# Side-chain substitutions in a minibinder against a four-helix bundle

A glutamate stands out among small alanines on one helical face of the target, a four-helix bundle protein from a Planctomycetota bacterium. A 73-residue minibinder was modelled against this face.

Target sequence: MTPARDRCGGLGRSHTTMARFTRLDVWQEARTMLRMVSDATRGMRAEGDLKSQMRRAAISVASNIAEGAERGSDAEFKRFLAIARASNAEVEAQATIAGDLRCLAQADSDRLVRQCDRIGRMLNRLMAAMAPPG

Starting binder: MEEEEDDEEEEFKKALLKSKSFRSAVKTLIPHGIEKGIKYAEKRANDSKLSKEARIYWKVLLAVLKKKKKKKQ

Here is the predicted structure of the unmutated complex.
Amino acid sequence: MTPARDRCGGLGRSHTTMARFTRLDVWQEARTMLRMVSDATRGMRAEGDLKSQMRRAAISVASNIAEGAERGSDAEFKRFLAIARASNAEVEAQATIAGDLRCLAQADSDRLVRQCDRIGRMLNRLMAAMAPPG
Amino acid sequence: MEEEEDDEEEEFKKALLKSKSFRSAVKTLIPHGIEKGIKYAEKRANDSKLSKEARIYWKVLLAVLKKKKKKKQ
């Protein structure tokens, strides 16, 4: 077991020495997805605003998870996770469109879709463990 | 029973309709032919390999495209 990095002896609750959201696997996966979107879209041909909107949707996933995790209640956390879930579906759909329009290599599209599917499943499990948003 | 799921789906649909990235996806499909966009969105909305959330995304996009076609008639 590795405690959260801290100065010596600060282990009360290891998760309290780091921002709560950085300990969430789903946030780490959202970070990975954002990196994947950034890399895959570097050479992407413009189709309207598709490239910039894919990046914005990916940022929205990570930022809403982080914002929700900093709230003081599960109900508010779940509300932000619902926004993140919508943004995640947007990235999946946009990656699919980009691959089908050949704006993005099919391999990159497929990887993004799989990553979005993983994140979506994690979001659903996390939200199911919480009270409904108020 | 299904009332609670309908409310959650409606909240999801409302979030999508407010989204700049969703509106951009609509704008991306229209220049390639609105009928082709409709058929494409319809195919994806019925794709059982996709998650529920992804299928809802495509259903909303399909509805928007059909509405835009109707206004152009």

All structures and effects on binding were computed, so they are plausible estimates rather than measurements.

The binder covered that glutamate, target E90, and the nonpolar surface at target A93 and I97, with flanking salt bridges to target R85 and D100. Each step altered the working design, the best binder so far. Residues belong to the binder unless marked as the target's.

## Step 1: L to F at position 29, Y to K at position 40

L29 grazed target I97, while Y40 lay against target I97 and hydrogen-bonded to target D100. The pair was expected to reduce affinity greatly. No reliable pose emerged; lysine probably replaced the aromatic ring poorly, though phenylalanine may have contributed.

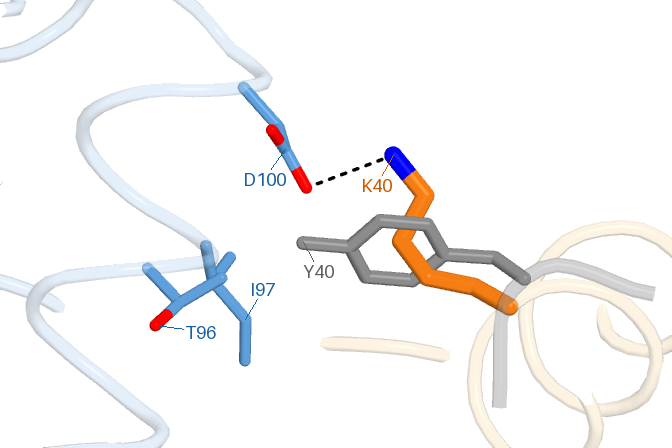
Y (gray) to K (orange) at position 40 is shown with target T96, I97 and D100 (blue). In every panel, a dashed line is a polar contact in that particular model; the discussion ignores those that don't recur across predictions.

## Step 2: R to E at position 44, Y to L at position 57

R44, in helix 3, formed a salt bridge with target D100; Y57, in helix 4, covered target E90 and A93. Expected affinity fell sharply. The binder could not be placed confidently, perhaps because glutamate now faced another acid.

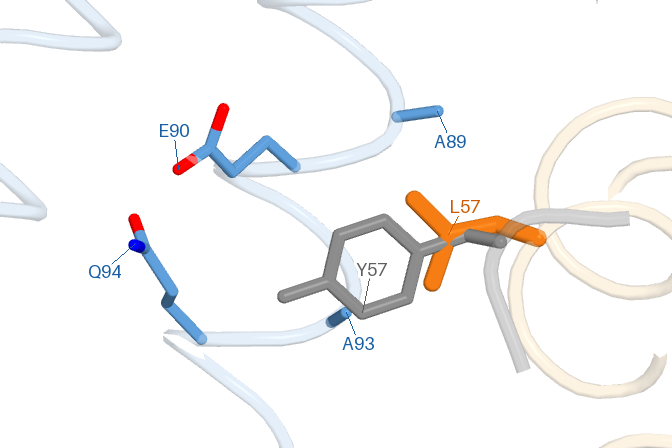
Y to L at position 57 appears with target E90 and A93.

## Step 3: S to R at position 21, H to Q at position 32

In helix 2, the S21 backbone hydrogen-bonded to target Q94, while H32 bonded to target E47 and touched target L101. These substitutions were expected to reduce affinity. R21 reached target R56, A57, S87 and E90, but Q32 only brushed histidine's partners. The new contacts apparently did not repay those lost.

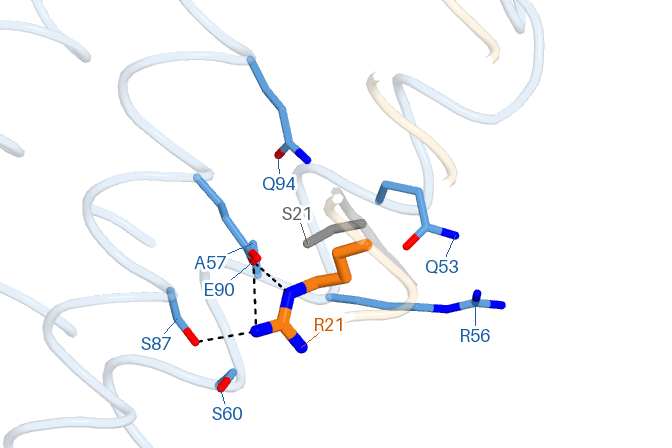
S to R at position 21 appears with target R56, S87 and E90.

## Step 4: E to F at positions 8 and 53

Both glutamates met target R85, E8 through a salt bridge. A large reduction in affinity was expected. The pose became uncertain, plausibly because neither ring could balance the arginine's charge.

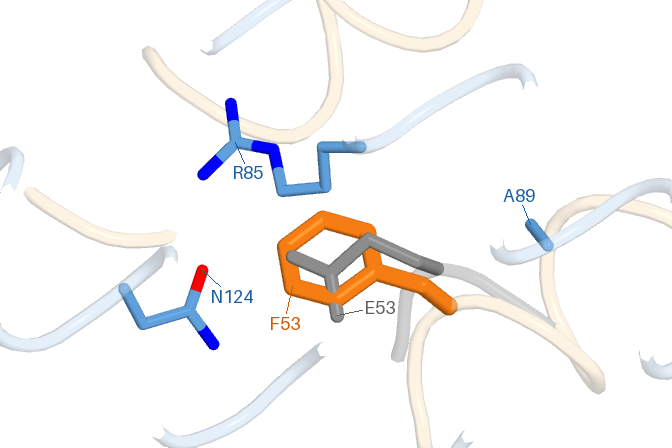
E to F at position 53 appears with target R85 and N124.

## Step 5: A to T at position 54, Y to M at position 57

A54 scarcely reached target E92, and Y57 rested on target E90 and A93. The changes were expected to reduce affinity severely, leaving no dependable pose. Threonine's poor fit in helices or the missing ring could have been responsible.

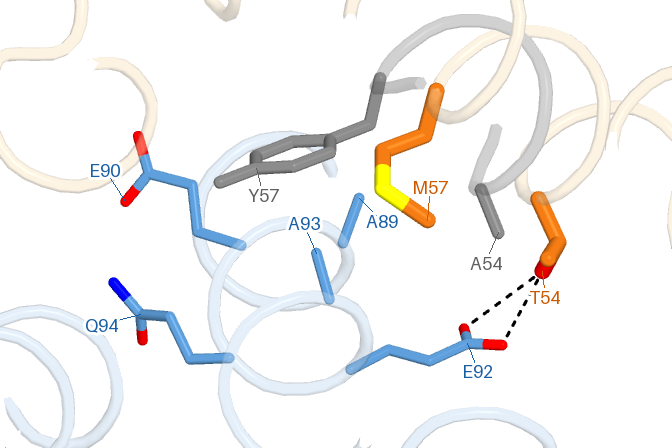
Y to M at position 57 and A to T at position 54 appear with target E90, E92 and A93.

## Step 6: R to A at position 44, Y to Q at position 57

R44 paired with target D100, and Y57 covered target E90 and A93. Expected affinity dropped steeply. No convincing complex formed, possibly because a salt bridge and a broad packing surface disappeared together.

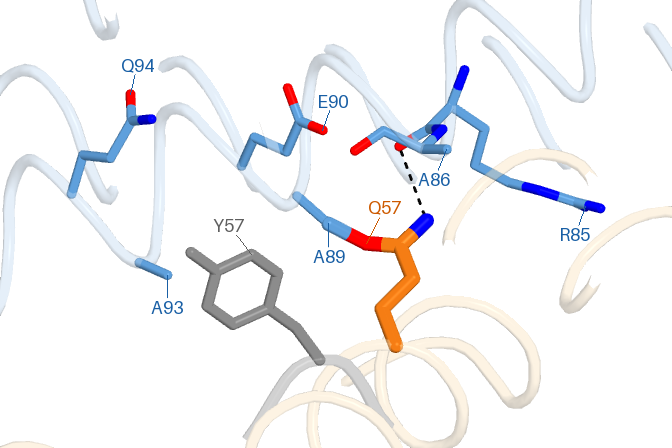
Y to Q at position 57 appears with target E90 and A93.

## Step 7: F to N at position 22, Y to L at position 57

F22 skimmed target E90, while Y57 lay over target E90 and A93. Affinity was expected to stay about the same, and neither substitution was kept. L57 settled against target A89 and E90; L29 gained contact with target I97, and L16 left target E90. Leucine's tolerance here suggested that the charge reversal had mattered in step 2.

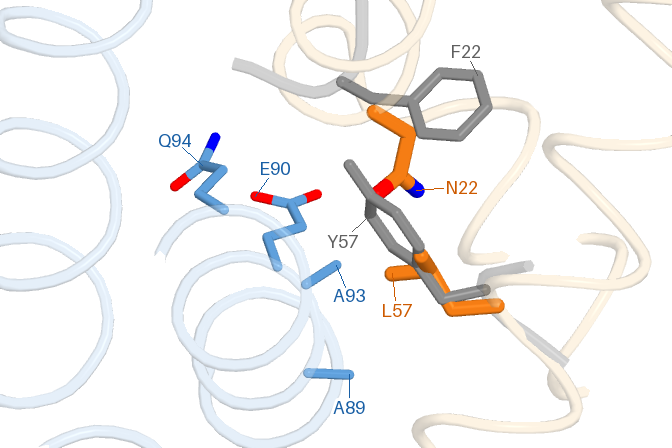
Y to L at position 57 and F to N at position 22 appear with target A89 and E90.

## Step 8: K to R at position 20, Y to P at position 57

K20 lightly touched target Q53, and Y57 contacted target E90 and A93. This pair was expected to reduce affinity greatly. No pose was trustworthy, most likely because proline, lacking a backbone amide hydrogen, disturbed helix 4.

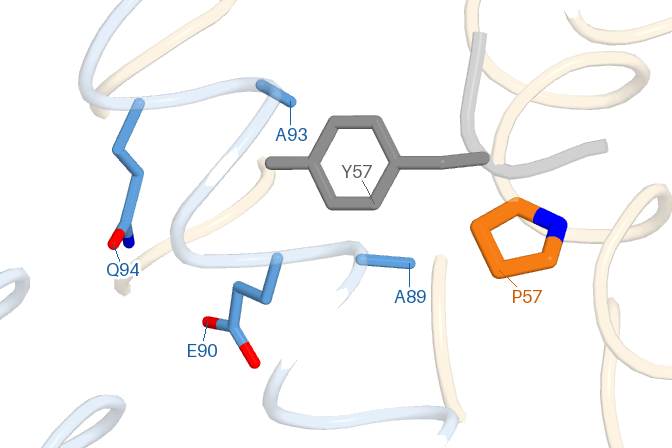
Y to P at position 57 appears with target E90 and A93.

## Step 9: S to Y at position 51, E to G at position 53

The loop residue S51 grazed target E92 and D117, while E53 leaned on target R85. Expected affinity was essentially unchanged, and the working design stood. Y51 hydrogen-bonded to target N88 and met target D117, G120 and R121, whereas G53 only brushed target A89. Gain and loss may have cancelled.

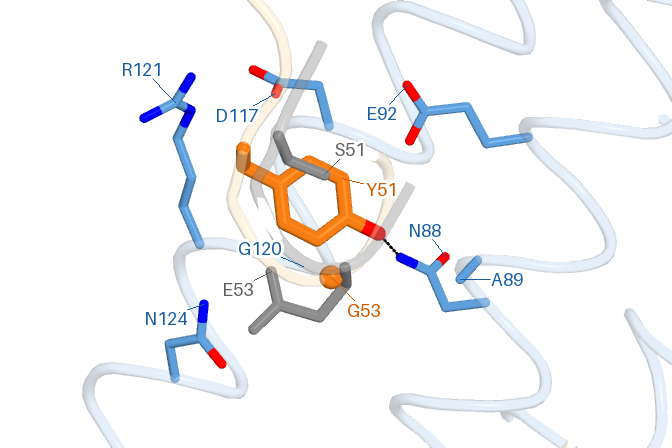
S to Y at position 51 and E to G at position 53 appear with target N88, D117 and R121.

## Step 10: A to G at position 25, Y to E at position 40

A25 just reached target I97, and Y40 engaged target I97 and D100. Much lower affinity was expected, with no reliable placement. Glycine may have loosened helix 2, and target D100 may have repelled the glutamate.

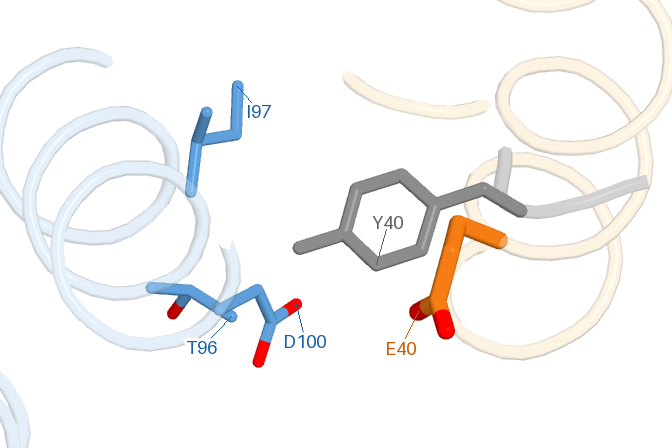
Y to E at position 40 appears with target I97 and D100.

## Step 11: L to K at position 29, E to Q at position 53

L29 bordered target I97, and E53 touched target R85. The substitutions were expected to reduce affinity. The pose was unresolved, perhaps because charge was added beside a hydrophobic residue and removed beside a basic one.

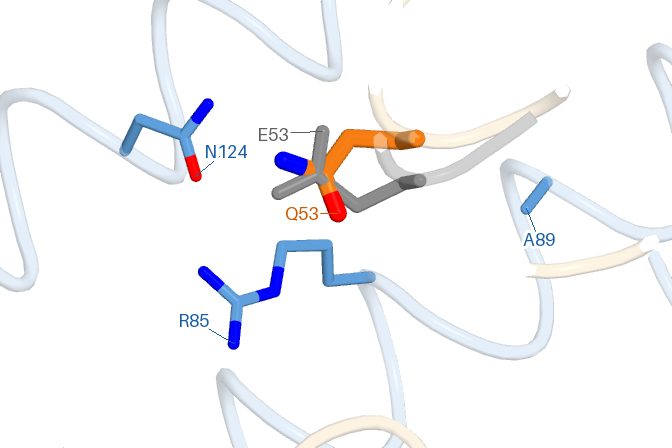
E to Q at position 53 appears with target R85 and N124.

## Step 12: K to S at position 49, A to L at position 54

K49, in a loop, had no lasting target contact, and A54 hardly reached target E92. The pair was expected to enhance affinity, and both entered the working design. S49 remained without a steady partner, but L54 packed against target A89 and E92, and L29 closed onto target I97. Leucine plausibly filled empty space, although its effect was not isolated.

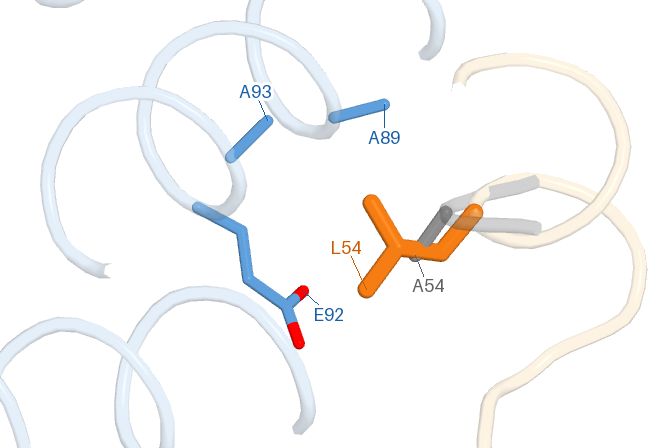
A to L at position 54 appears with target A89, E92 and A93.

## Step 13: E to W at position 8, Y to I at position 57

E8 now paired with target K78, while Y57 still covered target E90 and A93. Expected affinity fell heavily, and no credible pose remained. The lost charge or isoleucine's branching near the helical backbone could explain this.

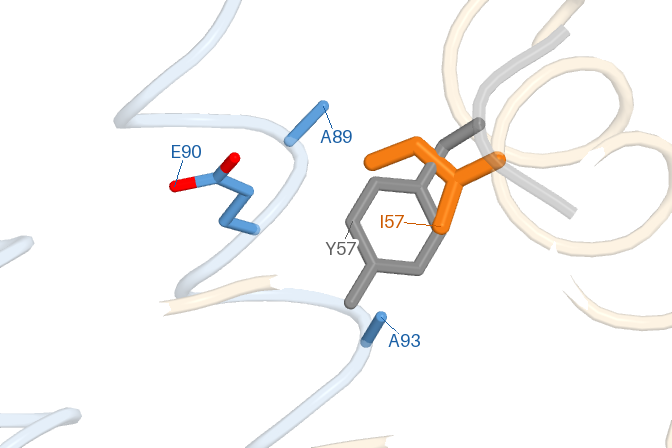
Y to I at position 57 appears with target E90 and A93.

## Step 14: L to Y at position 29, Y to L at position 40

Both residues rested on target I97, and Y40 hydrogen-bonded to target D100. The exchange was expected to reduce affinity greatly. Y29 took over both roles and L40 touched target D100, but S21 and E53 lost hydrogen bonds to target Q53 and N124, respectively. Relocating the ring apparently disturbed the wider fit.

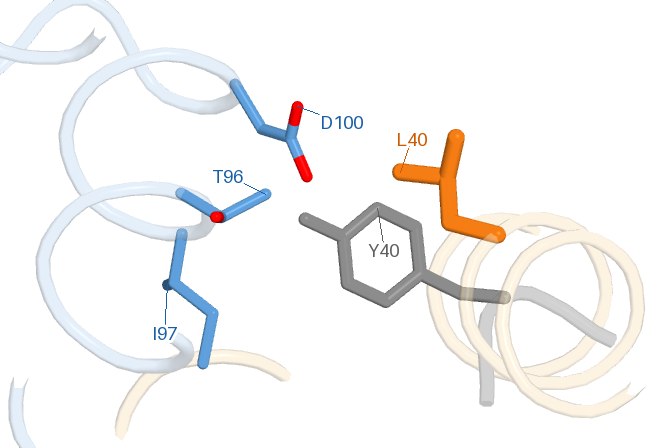
Y to L at position 40 appears with target I97 and D100.

## Step 15: E to D at position 8, A to W at position 15

In helix 1, E8 paired with target K78, and A15 grazed target A86. Together the substitutions were expected to enhance affinity greatly, and both were carried forward. D8 formed a salt bridge with target R85, and W15 spread over target A86 and E90. The target's small alanine probably left room for the indole, though the shorter acid may also have helped.

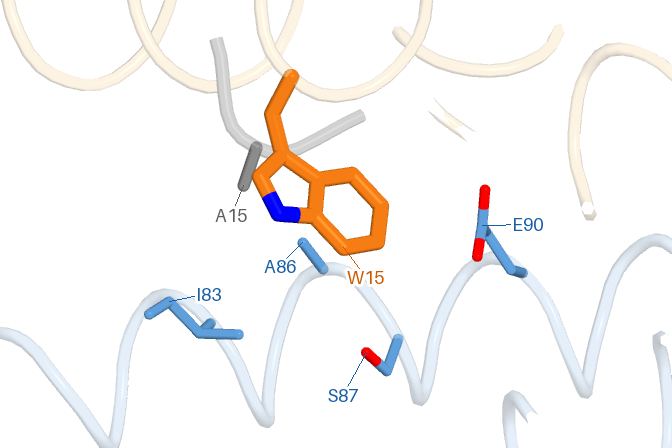
A to W at position 15 appears with target A86 and E90.

## Step 16: W to R at position 15, S to R at position 21

W15 covered target A86 and E90, and S21 now hydrogen-bonded to target Q53 and Q94. A steep reduction in affinity was expected. The binder shifted: R15 merely brushed target I83, R21 paired with target E90, and F22 and H32 lost hydrogen bonds. Long, flexible arginines seemed to replace neither the ring nor the compact serine.

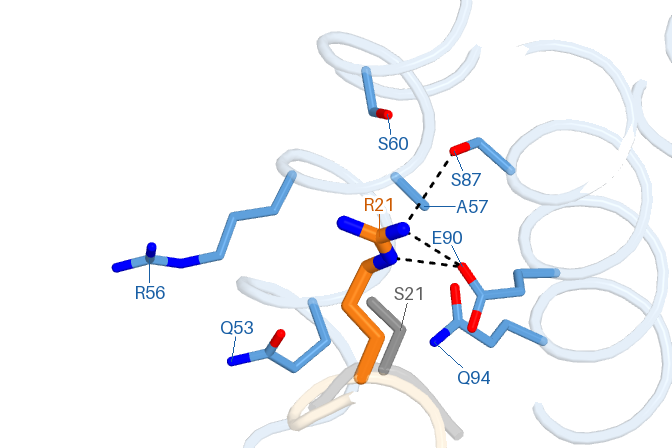
S to R at position 21 appears with target Q53, R56 and E90.

## Step 17: S to R at position 21, E to N at position 53

S21 bonded to target Q53 and Q94, and E53 formed a salt bridge with target R85. These changes were expected to reduce affinity sharply. R21 turned to target S87 and E90, and N53 bonded to target N124 but lost the salt bridge. S24 and L54 also lost contacts. Arginine again appeared to disrupt the serine's network, though it was never tried alone.

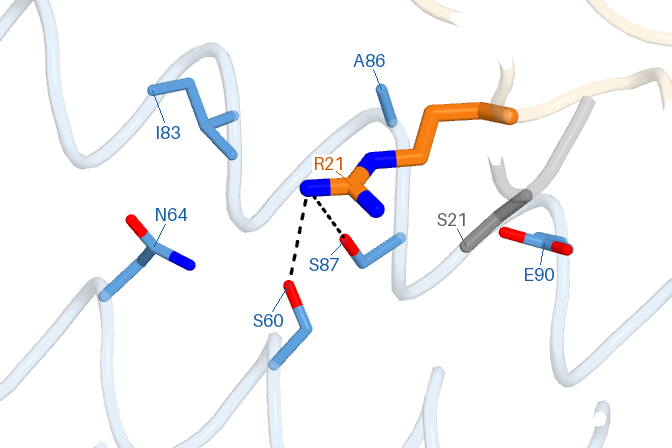
S to R at position 21 appears with target S87 and E90, with the old binder overlaid on the new pose.

## Step 18: W to F at position 58, L to A at position 65

W58 spanned target A93, T96 and I97; L65 had no stable target contact. Expected affinity declined greatly. F58 retained only target I97, and hydrogen bonds at S21 and S24 were rearranged or lost. The smaller ring probably left a gap, while alanine may have weakened the binder's own packing.

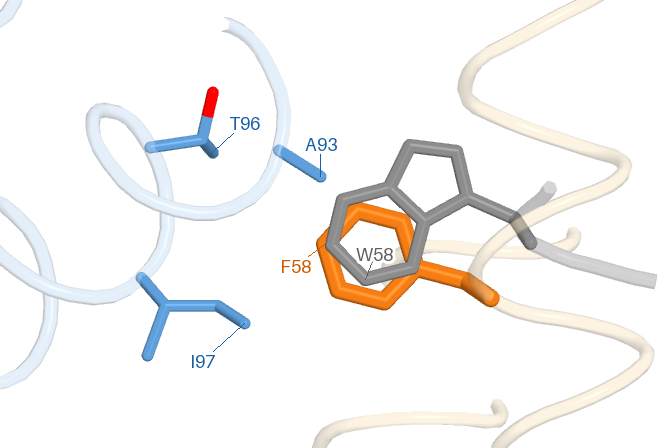
W to F at position 58 appears with target A93, T96 and I97.

## Step 19: D to Y at position 8, L to R at position 54

D8 paired with target R85, and L54 nestled against target A89, E92 and A93. The pair was expected to reduce affinity severely. No secure pose emerged, plausibly because a salt bridge vanished while a bulky charge faced the alanines.

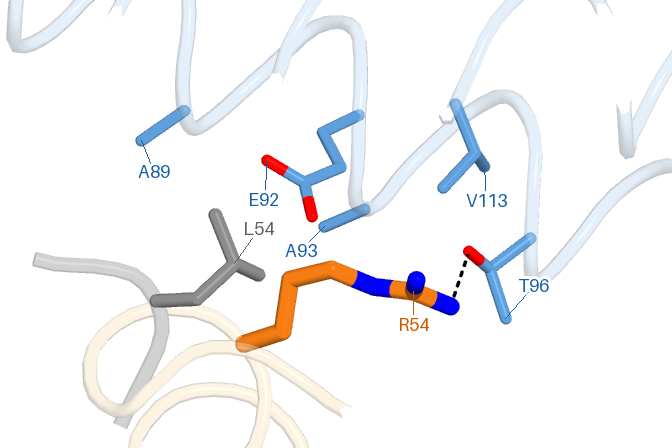
L to R at position 54 appears with target A89, E92 and A93.

## The final design and the target's preferences

The best design came from step 15: MEEEEDDDEEEFKKWLLKSKSFRSAVKTLIPHGIEKGIKYAEKRANDSSLSKELRIYWKVLLAVLKKKKKKKQ

It carried D8, W15, S49 and L54, which together were expected to enhance affinity greatly over the start, and its interface was predicted with confidence.

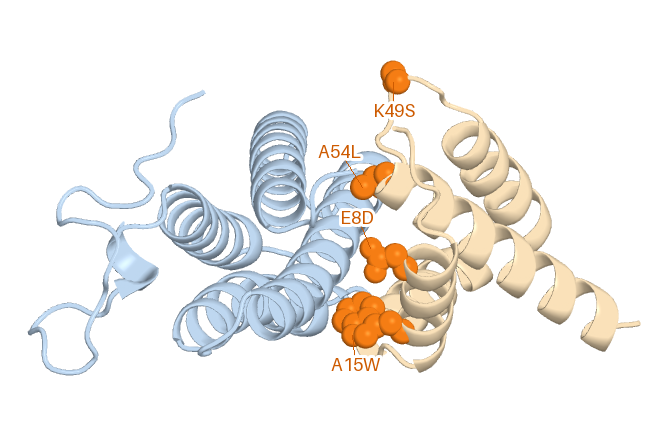
The final complex shows the target in pale blue, the binder in pale orange and substituted side chains as orange spheres.

The predictions favored large nonpolar side chains along the target's alanine-rich helix: W15 over target A86 and E90, L54 over target A89 and A93, W58 across target A93, T96 and I97, and L29 and Y40 around target I97. Y57 covered target E90 and A93, with leucine tolerated in one pairing.

Around this core they favored acids at positions 8 and 53 for target R85, R44 and the Y40 hydroxyl for target D100, H32 for target E47, and a small hydrogen-bonding serine at 21 for target Q53 and Q94. They disfavored arginine at 15, 21 or 54, acids facing target D100, loss of the ring at 40, a smaller ring at 58 and proline in helix 4. Because every substitution had a partner, each of these preferences remains an inference.